Side-chain replacements in a minibinder against an Emticicia protein

The target is a nucleotidyltransferase family protein from Emticicia.

Target sequence: MPTKEKIENAIAFLWDDLCKLQDPFYIIGSSALVLAGIPLEATDDIDLLTSHRDADFLKEHWQLHKVEAYTPKDSDKFRSNFGRFRWNIVLVEVMGDLEVFHKGEWQKLQIEEYFEVEINQSSARVPVLKEQERIFRLFGRAKDLAKADLITKHIIQP

Starting minibinder sequence: QKYTPKELFFETYKAMSDADKAEYARLKAAIQKAANQGNEKEYKKYFAQYLALPKRTEAEFLASQ

A model of the two together, with the target as the first chain:
Amino acid sequence: MPTKEKIENAIAFLWDDLCKLQDPFYIIGSSALVLAGIPLEATDDIDLLTSHRDADFLKEHWQLHKVEAYTPKDSDKFRSNFGRFRWNIVLVEVMGDLEVFHKGEWQKLQIEEYFEVEINQSSARVPVLKEQERIFRLFGRAKDLAKADLITKHIIQP
Amino acid sequence: QKYTPKELFFETYKAMSDADKAEYARLKAAIQKAANQGNEKEYKKYFAQYLALPKRTEAEFLASQ
């Protein structure tokens, strides 16, 4: 199954739960790149950027799927109301009110511009490529900068 | 009349019969079971049924507006 189709199926599978969220939410990370048209191999994860209260809701609502004993990496660089959840078809990381440590202070990540991806009866808000590039450069890890460079090349040389 | 995807799903689900709502939940569980068993044939079958189940009710709802 193509990676984009796997992501779309996962969103459709979760849609009834995602519709219960009270605040805007966004797909970010590698899955957002694929949904925006930059192919990547072997991404099974969906990264959800949510509000704090919606992350709390999902942590309770999805408690039977919670990945136990997981400690988020890079806590000196990232912090959020975090949860990681596994189904047989998808792994989801939820980041409520994600903050990134940048230039000596914690900065709340906000999505400035996005588009809607329609998937059957479901939908996903995905940052536009220029916004995804900004976010990956803000995250600043080697793997993030590599993805930002892919976006830069795609925009300049489509 | 325009609906956001979230609004349309809520109206569609509300208009679904109790039998269809129960089938929706059953199909969600069946997809997970088929995936856990590595049963690709059942996975594809149940997922197709899952995606199709609300479509008739959605169309009927929109036509009734």
């Amino acid at each position: 199954m193509p990676t984009k189709e796997k992501i779309e199926n996962a969103i459709a599978f979760l849609w009834d739960d995602l519709c219960k969220l009270q605040d805007p939410f966004y797909i970010i990370g590698s899955s957002a790149l694929v949904l925006a048209g930059i192919p990547l191999e072997a991404t099974d994860d969906i990264d959800l950027l949510t509000s704090h209260r919606d992350a709390d809701f999902l942590k309770e609502h999805w408690q039977l799927h919670k990945v136990e004993a997981y400690t988020p990496k890079d806590s000196d660089k990232f912090r959020s109301n975090f949860g990681r959840f596994r189904w047989n078809i998808v792994l989801v990381e939820v980041m409520g009110d994600l903050e990134v440590f940048h230039k000596g202070e914690w900065q709340k990540l906000q999505i400035e511009e996005y588009f809607e991806v329609e998937i059957n009866q479901s939908s996903a808000r995905v940052p536009v490529l220029k916004e995804q590039e900004r976010i990956f450069r803000l995250f600043g890890r080697a793997k993030d900068l590599a993805k930002a460079d892919l976006i830069t090349k795609h925009i300049i040389q489509p | 009349q325009k609906y956001t995807p979230k609004e349309l799903f809520f109206e569609t689900y509300k208009a679904m019969s109790d039998a269809d709502k129960a089938e929706y939940a059953r199909l969600k569980a069946a997809i997970q079971k088929a995936a856990n068993q590595g049963n690709e044939k059942e996975y594809k079958k149940y997922f197709a049924q899952y995606l199709a189940l609300p479509k008739r009710t959605e169309a009927e709802f929109l036509a009734s507006q």

All structures and binding effects here come from computation, not from measurement.

Which binds more tightly, the starting binder, our first baseline, or its F10Y/P54E mutant? The baseline is predicted to, by far. In the baseline, F10 on helix 1 has no consistent partner, and P54 on helix 3 rests against target Q121. The mutant cannot be placed reliably on the target, so the cause is unclear and neither replacement can be singled out.

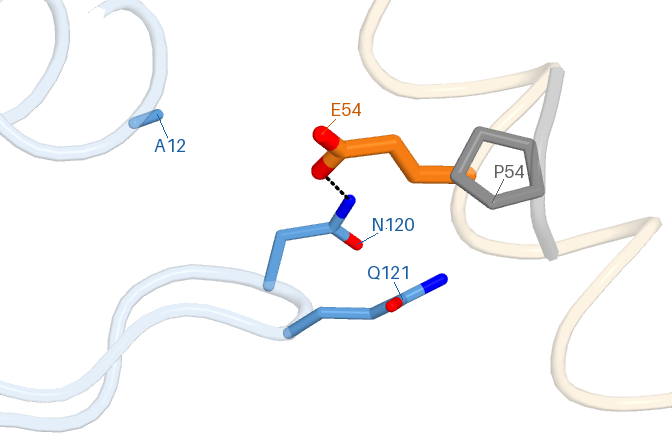
P54E is shown near target A12, N120 and Q121, with the old side chain gray, the new one orange and target residues blue. Throughout, dashed lines are the polar contacts of just the one model drawn; only those that persist from model to model count as bonds in the text.

If you try A35G in the binder, what do you expect for binding? A decline is predicted. A35, on helix 2, grazes target N88 and I89, while glycine reaches only N88. Binder Y50 also loses its packing against target F13. Glycine is a poor helix former, so the replacement may loosen the helix as well as removing a small contact.

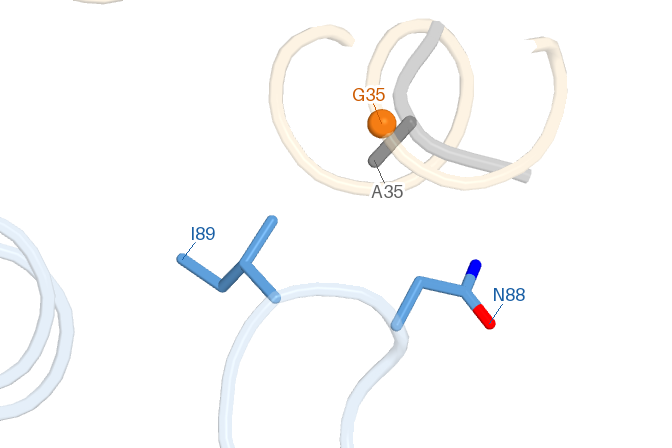
A35G is shown with target N88 and I89.

Does K55T hurt binding? Yes, according to the prediction. K55, on helix 3, brushes target N120 and Q121, and the shorter threonine brushes only Q121. Elsewhere, binder K28 loses its salt bridge to target D17, so part of the cost may be indirect.

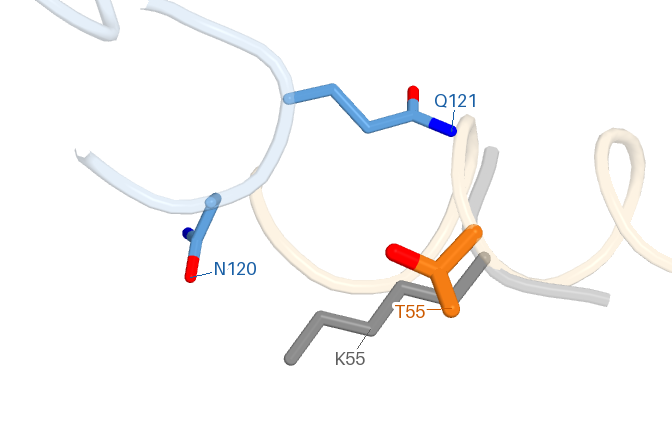
K55T is shown with target N120 and Q121.

Between the E58H mutant and the baseline, which holds the target more tightly? The baseline is expected to. Either side chain at this helix 3 position only skims target Q121, and binder K6 even gains a contact with target W15. These contacts do not explain the decline.

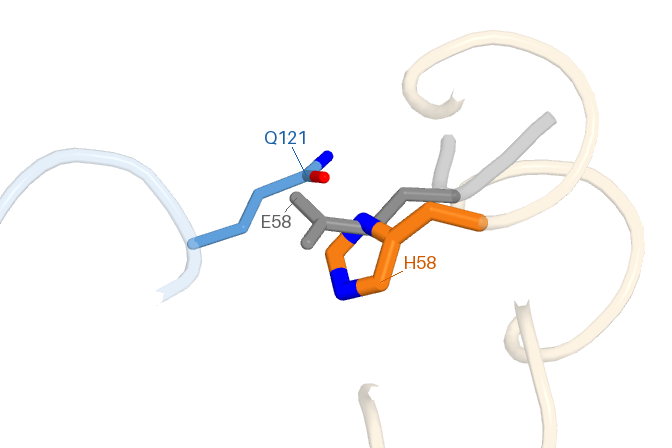
E58H is shown with target Q121.

What would you anticipate from K6F together with Q32L? Computed binding weakens. On helix 1, K6 lies against target C19 and hydrogen-bonds to the backbone of target L21. Phenylalanine gives up that bond and touches target W15, L18, C19 and F25. On helix 2, L32 keeps the glutamine's contacts and adds target I89, while binder N36 loses its packing against target N88. More nonpolar contact is evidently no guarantee of improvement, though this pair alone cannot show which replacement is costly.

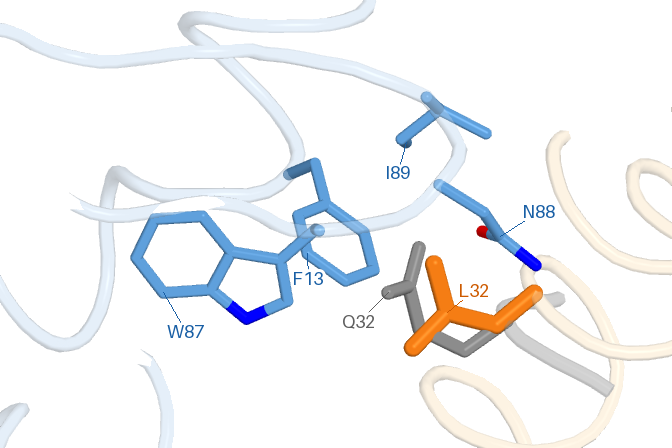
Q32L is shown with target F13, W87, N88 and I89.

Is binding harmed by K28M with Y50F? Yes, severely in the prediction, which yields no dependable bound arrangement. In the baseline, K28 on helix 2 forms salt bridges with target D16 and D17, lies against target F13 and hydrogen-bonds to its backbone. Y50 on helix 3 also touches that ring and hydrogen-bonds to the backbone of target A12 and F13. The mutant removes both the lysine's charge and the tyrosine's hydroxyl, so their effects cannot be separated here.

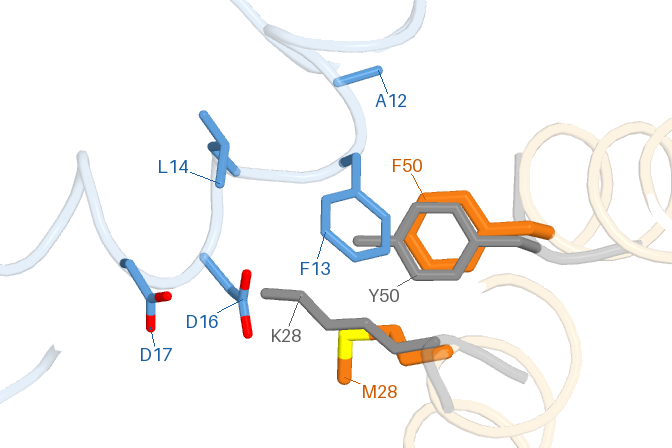
K28M and Y50F are laid onto the baseline's pose beside target A12, F13, L14, D16 and D17.

Compare the P5W/K28L mutant with the baseline: which binds better? The baseline, by a wide predicted margin. P5 on helix 1 normally meets target S123, but the mutant's placement is too uncertain to say what tryptophan does there. Leucine cannot make the lysine's salt bridges, a plausible cause shared with the previous mutant.

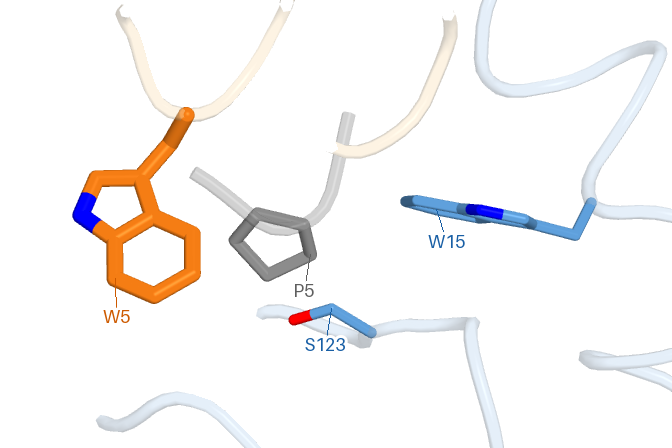
P5W is laid onto the baseline's pose beside target W15 and S123.

What outcome would you expect from Q32L alone? A large improvement is predicted. Like glutamine, L32 sits against target F13 and W87 and uses its backbone to hydrogen-bond to target N88. It also reaches target I89, which binder Y43 no longer touches. A nonpolar side chain probably suits this greasy patch better than an amide. The result also points to K6F as the liability in the earlier pair. The Q32L mutant becomes the baseline.

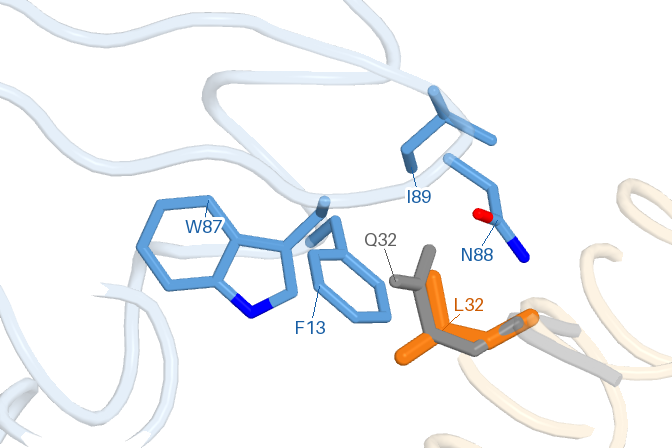
Q32L is shown among target F13, W87, N88 and I89.

Does adding K28F and K55H hurt? Yes, modelled binding falls sharply, and no trustworthy complex emerges. In the baseline, K55 only grazes target Q121, whereas K28 engages target F13, D16 and D17. Losing K28 is therefore the likelier cause, although the pair does not isolate it.

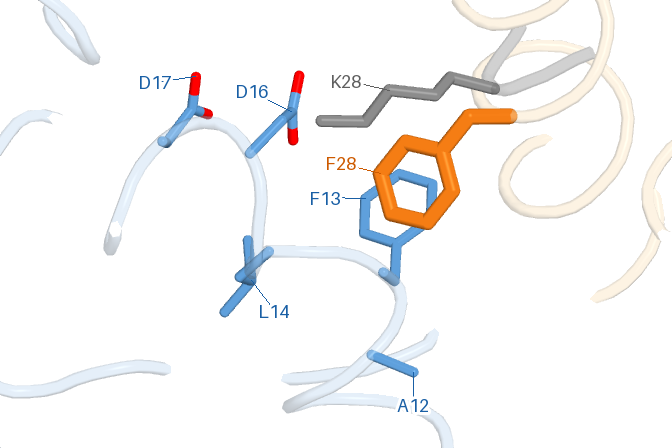
K28F is laid onto the baseline's pose beside target A12, F13, L14, D16 and D17.

Which is the tighter binder, the P5R/F10L mutant or the baseline? The prediction favors the mutant. Where proline touches only target S123, R5 adds target S122 and a salt bridge to target E118. L10 settles against target C19, whereas F10 has no regular contact. The backbone of binder L51 loses a hydrogen bond to target Q121. Either helix 1 replacement could supply the gain, and both join Q32L in the baseline.

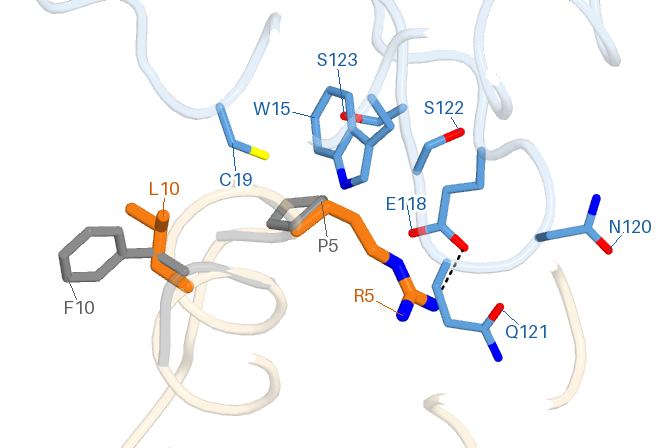
P5R and F10L are shown with target W15, C19, E118, N120, Q121, S122 and S123.

If you try L32H with L51W, what happens to binding? It is predicted to drop steeply. H32 keeps target F13 and W87 and hydrogen-bonds to target N88, but loses target I89. On helix 3, W51 retains the leucine's contact with target N120, adds target A12 and makes a backbone hydrogen bond to target Q121. Despite the added contacts, returning a polar side chain to the nonpolar patch may be costly, which fits the Q32L result. The bulky tryptophan could also contribute.

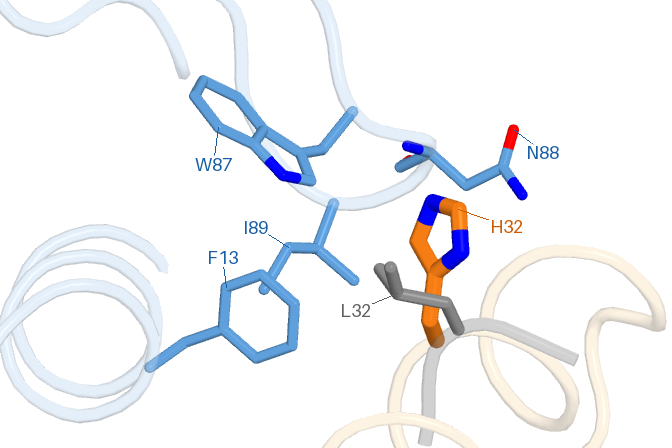
L32H is shown with target F13, W87, N88 and I89.

Do L51F and E58A weaken binding? No, it is essentially unchanged in the prediction. F51 keeps target N120 and gains target A12 and a backbone hydrogen bond to target Q121, while A58 gives up the glutamate's packing against that glutamine. Gains and losses may cancel, or both may be minor. The baseline stays.

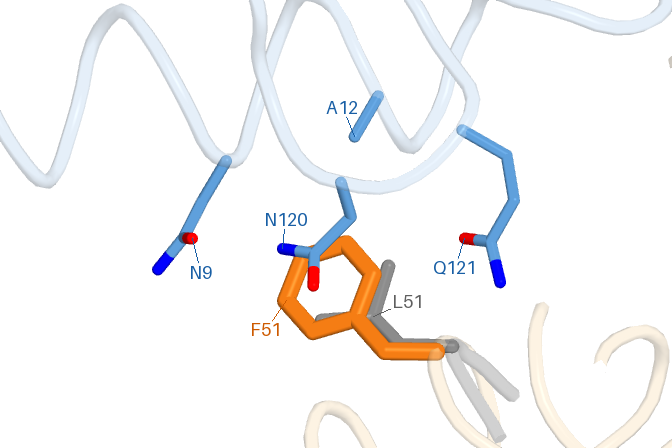
L51F is shown with target N9, A12, N120 and Q121.

Set the Y24E/F47Q mutant beside the baseline: which binds more strongly? The baseline is computed to. Y24 on helix 2 leans on target D16, and glutamate puts a like charge near that acid. F47 on helix 3 touches target N9 and F13, while glutamine keeps only N9. Binder Y50 also loses its hydrogen bond to the backbone of target F13. Repulsion and lost aromatic packing are both plausible causes.

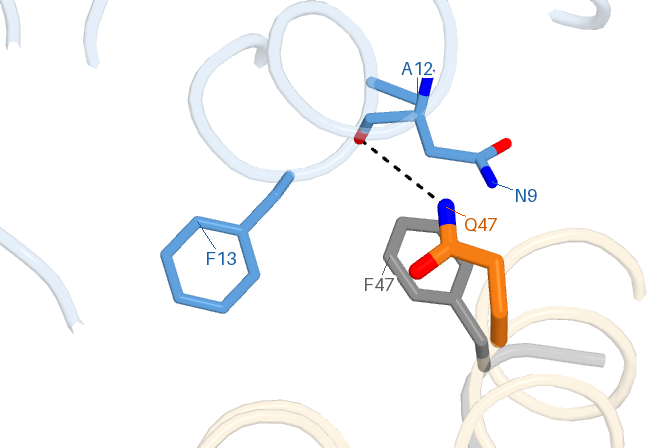
F47Q is shown with target N9, A12 and F13.

What do you anticipate from K28N with I31V? A large decline is predicted. N28 preserves the packing and hydrogen bond with target F13 but forms no salt bridges to target D16 and D17. V31, also on helix 2, still touches target F13, as isoleucine does. Binder Y24 loses target D16, and binder Y50 loses target F13. This suggests that a hydrogen bond cannot stand in for the charge at position 28, though the smaller valine may share the blame.

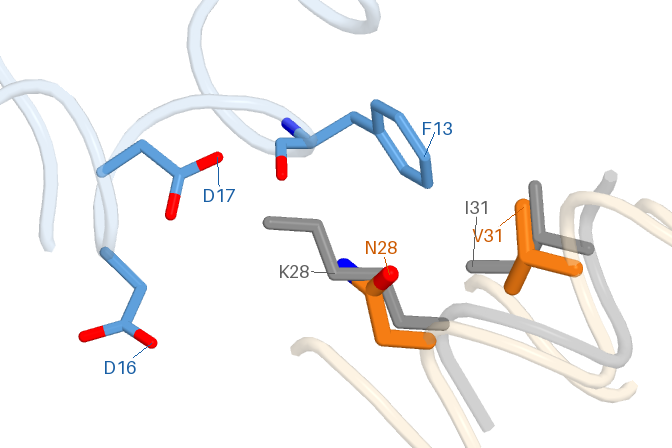
K28N and I31V are shown with target F13, D16 and D17.

Does F9W with L10F impair binding? No, the prediction is about the same. On helix 1, either aromatic residue at position 9 covers target W15, D16 and C19, and F10 now touches target C19 just as L10 does. This surface seems to tolerate the larger side chains without rewarding them, and the baseline is kept.

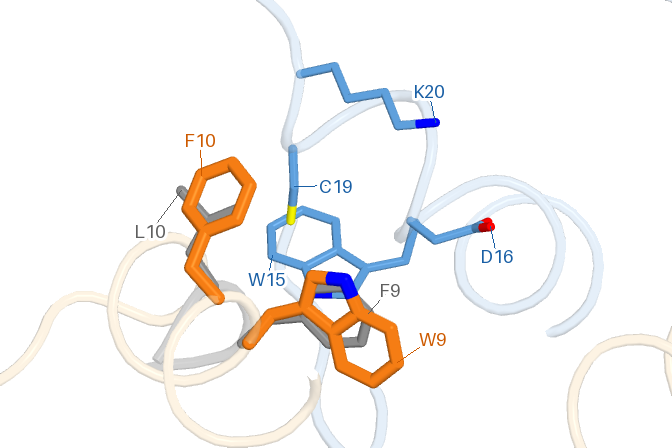
F9W and L10F are shown with target W15, D16, C19 and K20.

Which binds more tightly, the K28E mutant or the baseline? The baseline is predicted to be far stronger, and the mutant finds no reliable position on the target. Glutamate would bring a negative charge to where lysine pairs with target D16 and D17, presumably turning attraction into repulsion. This single replacement isolates the importance of position 28.

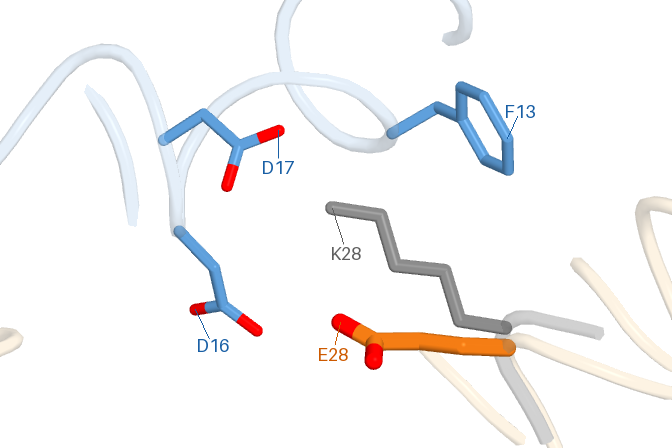
K28E is shown with target F13, D16 and D17.

If you make F47M, how should binding respond? It declines in the model. Methionine keeps target N9 but loses target F13, and binder Y50 also stops packing against that ring. As with F47Q, a flexible chain may support this cluster less well than phenylalanine does.

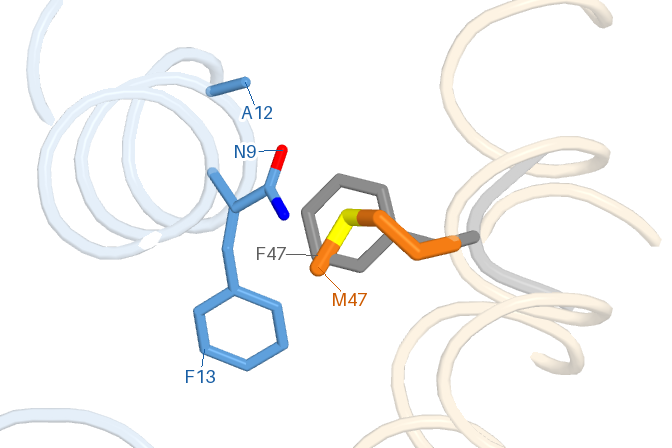
F47M is shown with target N9, A12 and F13.

Does R5M hurt binding? No, predicted binding hardly moves. Methionine loses the salt bridge to target E118 but keeps target S122 and S123 and adds target Q121, while binder Y50 gains packing against target A12. The salt bridge appears dispensable when a long side chain lies along this loop. R5 remains in the baseline.

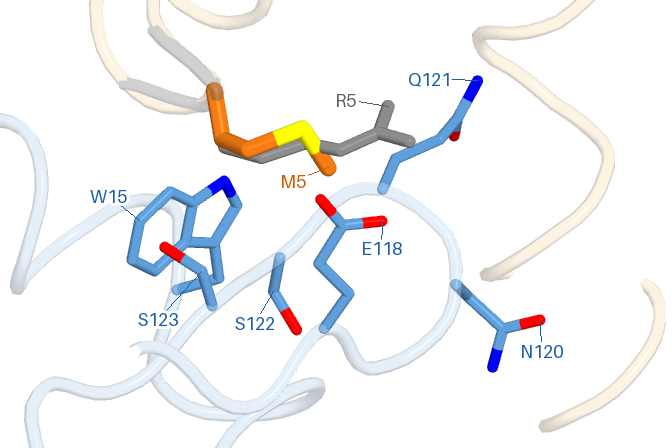
R5M is shown with target W15, E118, N120, Q121, S122 and S123.

Compare the N36E/Y50F mutant with the baseline: which binds better? The mutant is predicted to. On helix 2, N36 packs against and hydrogen-bonds to target N88, which E36 merely brushes. F50 gives up the tyrosine's hydrogen bonds to the target backbone and lies against both target A12 and F13. Binder E58 gains a hydrogen bond to target Q121, while binder F47 loses target F13. A plain ring may fit here without the cost of burying a hydroxyl, but the contacts offer no clear explanation, and neither replacement is tested alone. Both are kept. The result also makes K28M the likelier culprit in the K28M/Y50F mutant.

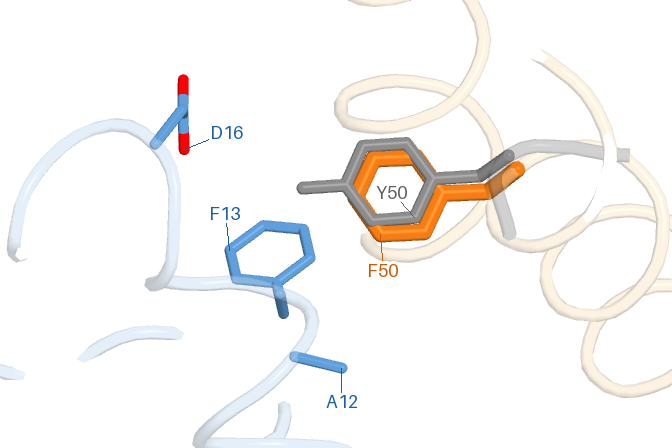
Y50F is shown with target A12, F13 and D16.

The best design overall carries P5R, F10L, Q32L, N36E and Y50F. It has a confidently modelled interface and is predicted to bind far better than the starting binder.

Final sequence: QKYTRKELFLETYKAMSDADKAEYARLKAAILKAAEQGNEKEYKKYFAQFLALPKRTEAEFLASQ

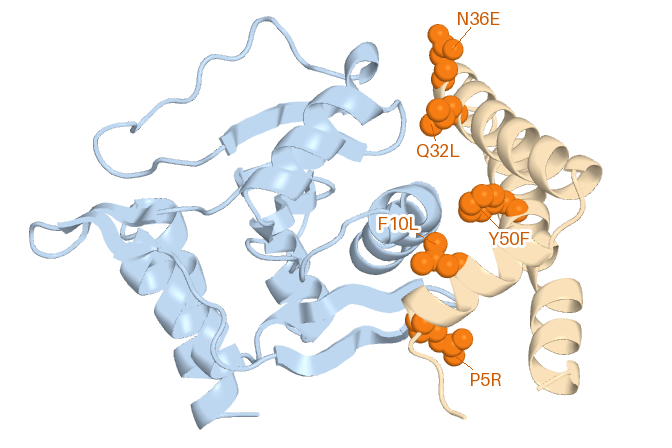
The whole final complex is shown with the target pale blue, the binder pale orange and the side chains that differ from the start as orange spheres.

The predictions favor, above all, a lysine at binder position 28, beside target F13 and the acidic pair D16 and D17. Every mutant lacking it fares far worse. They also favor nonpolar side chains around target F13: leucine at 32, which extends to target W87 and I89 and gives the clearest single gain, along with I31 and an aromatic ring at 50. Phenylalanine is preferred at 47, near target N9, even though its contact with target F13 does not persist in the final design.

On helix 1, the predictions favor lysine at 6 for the backbone of target L21. They accept either phenylalanine or tryptophan at 9 over target W15, D16 and C19, and either arginine or methionine at 5 along target S122 and S123. The choices to avoid are a polar residue at 32, phenylalanine at 6, glycine at 35, threonine at 55, histidine at 58, and negative charge facing target D16, clearly at 28 and possibly at 24.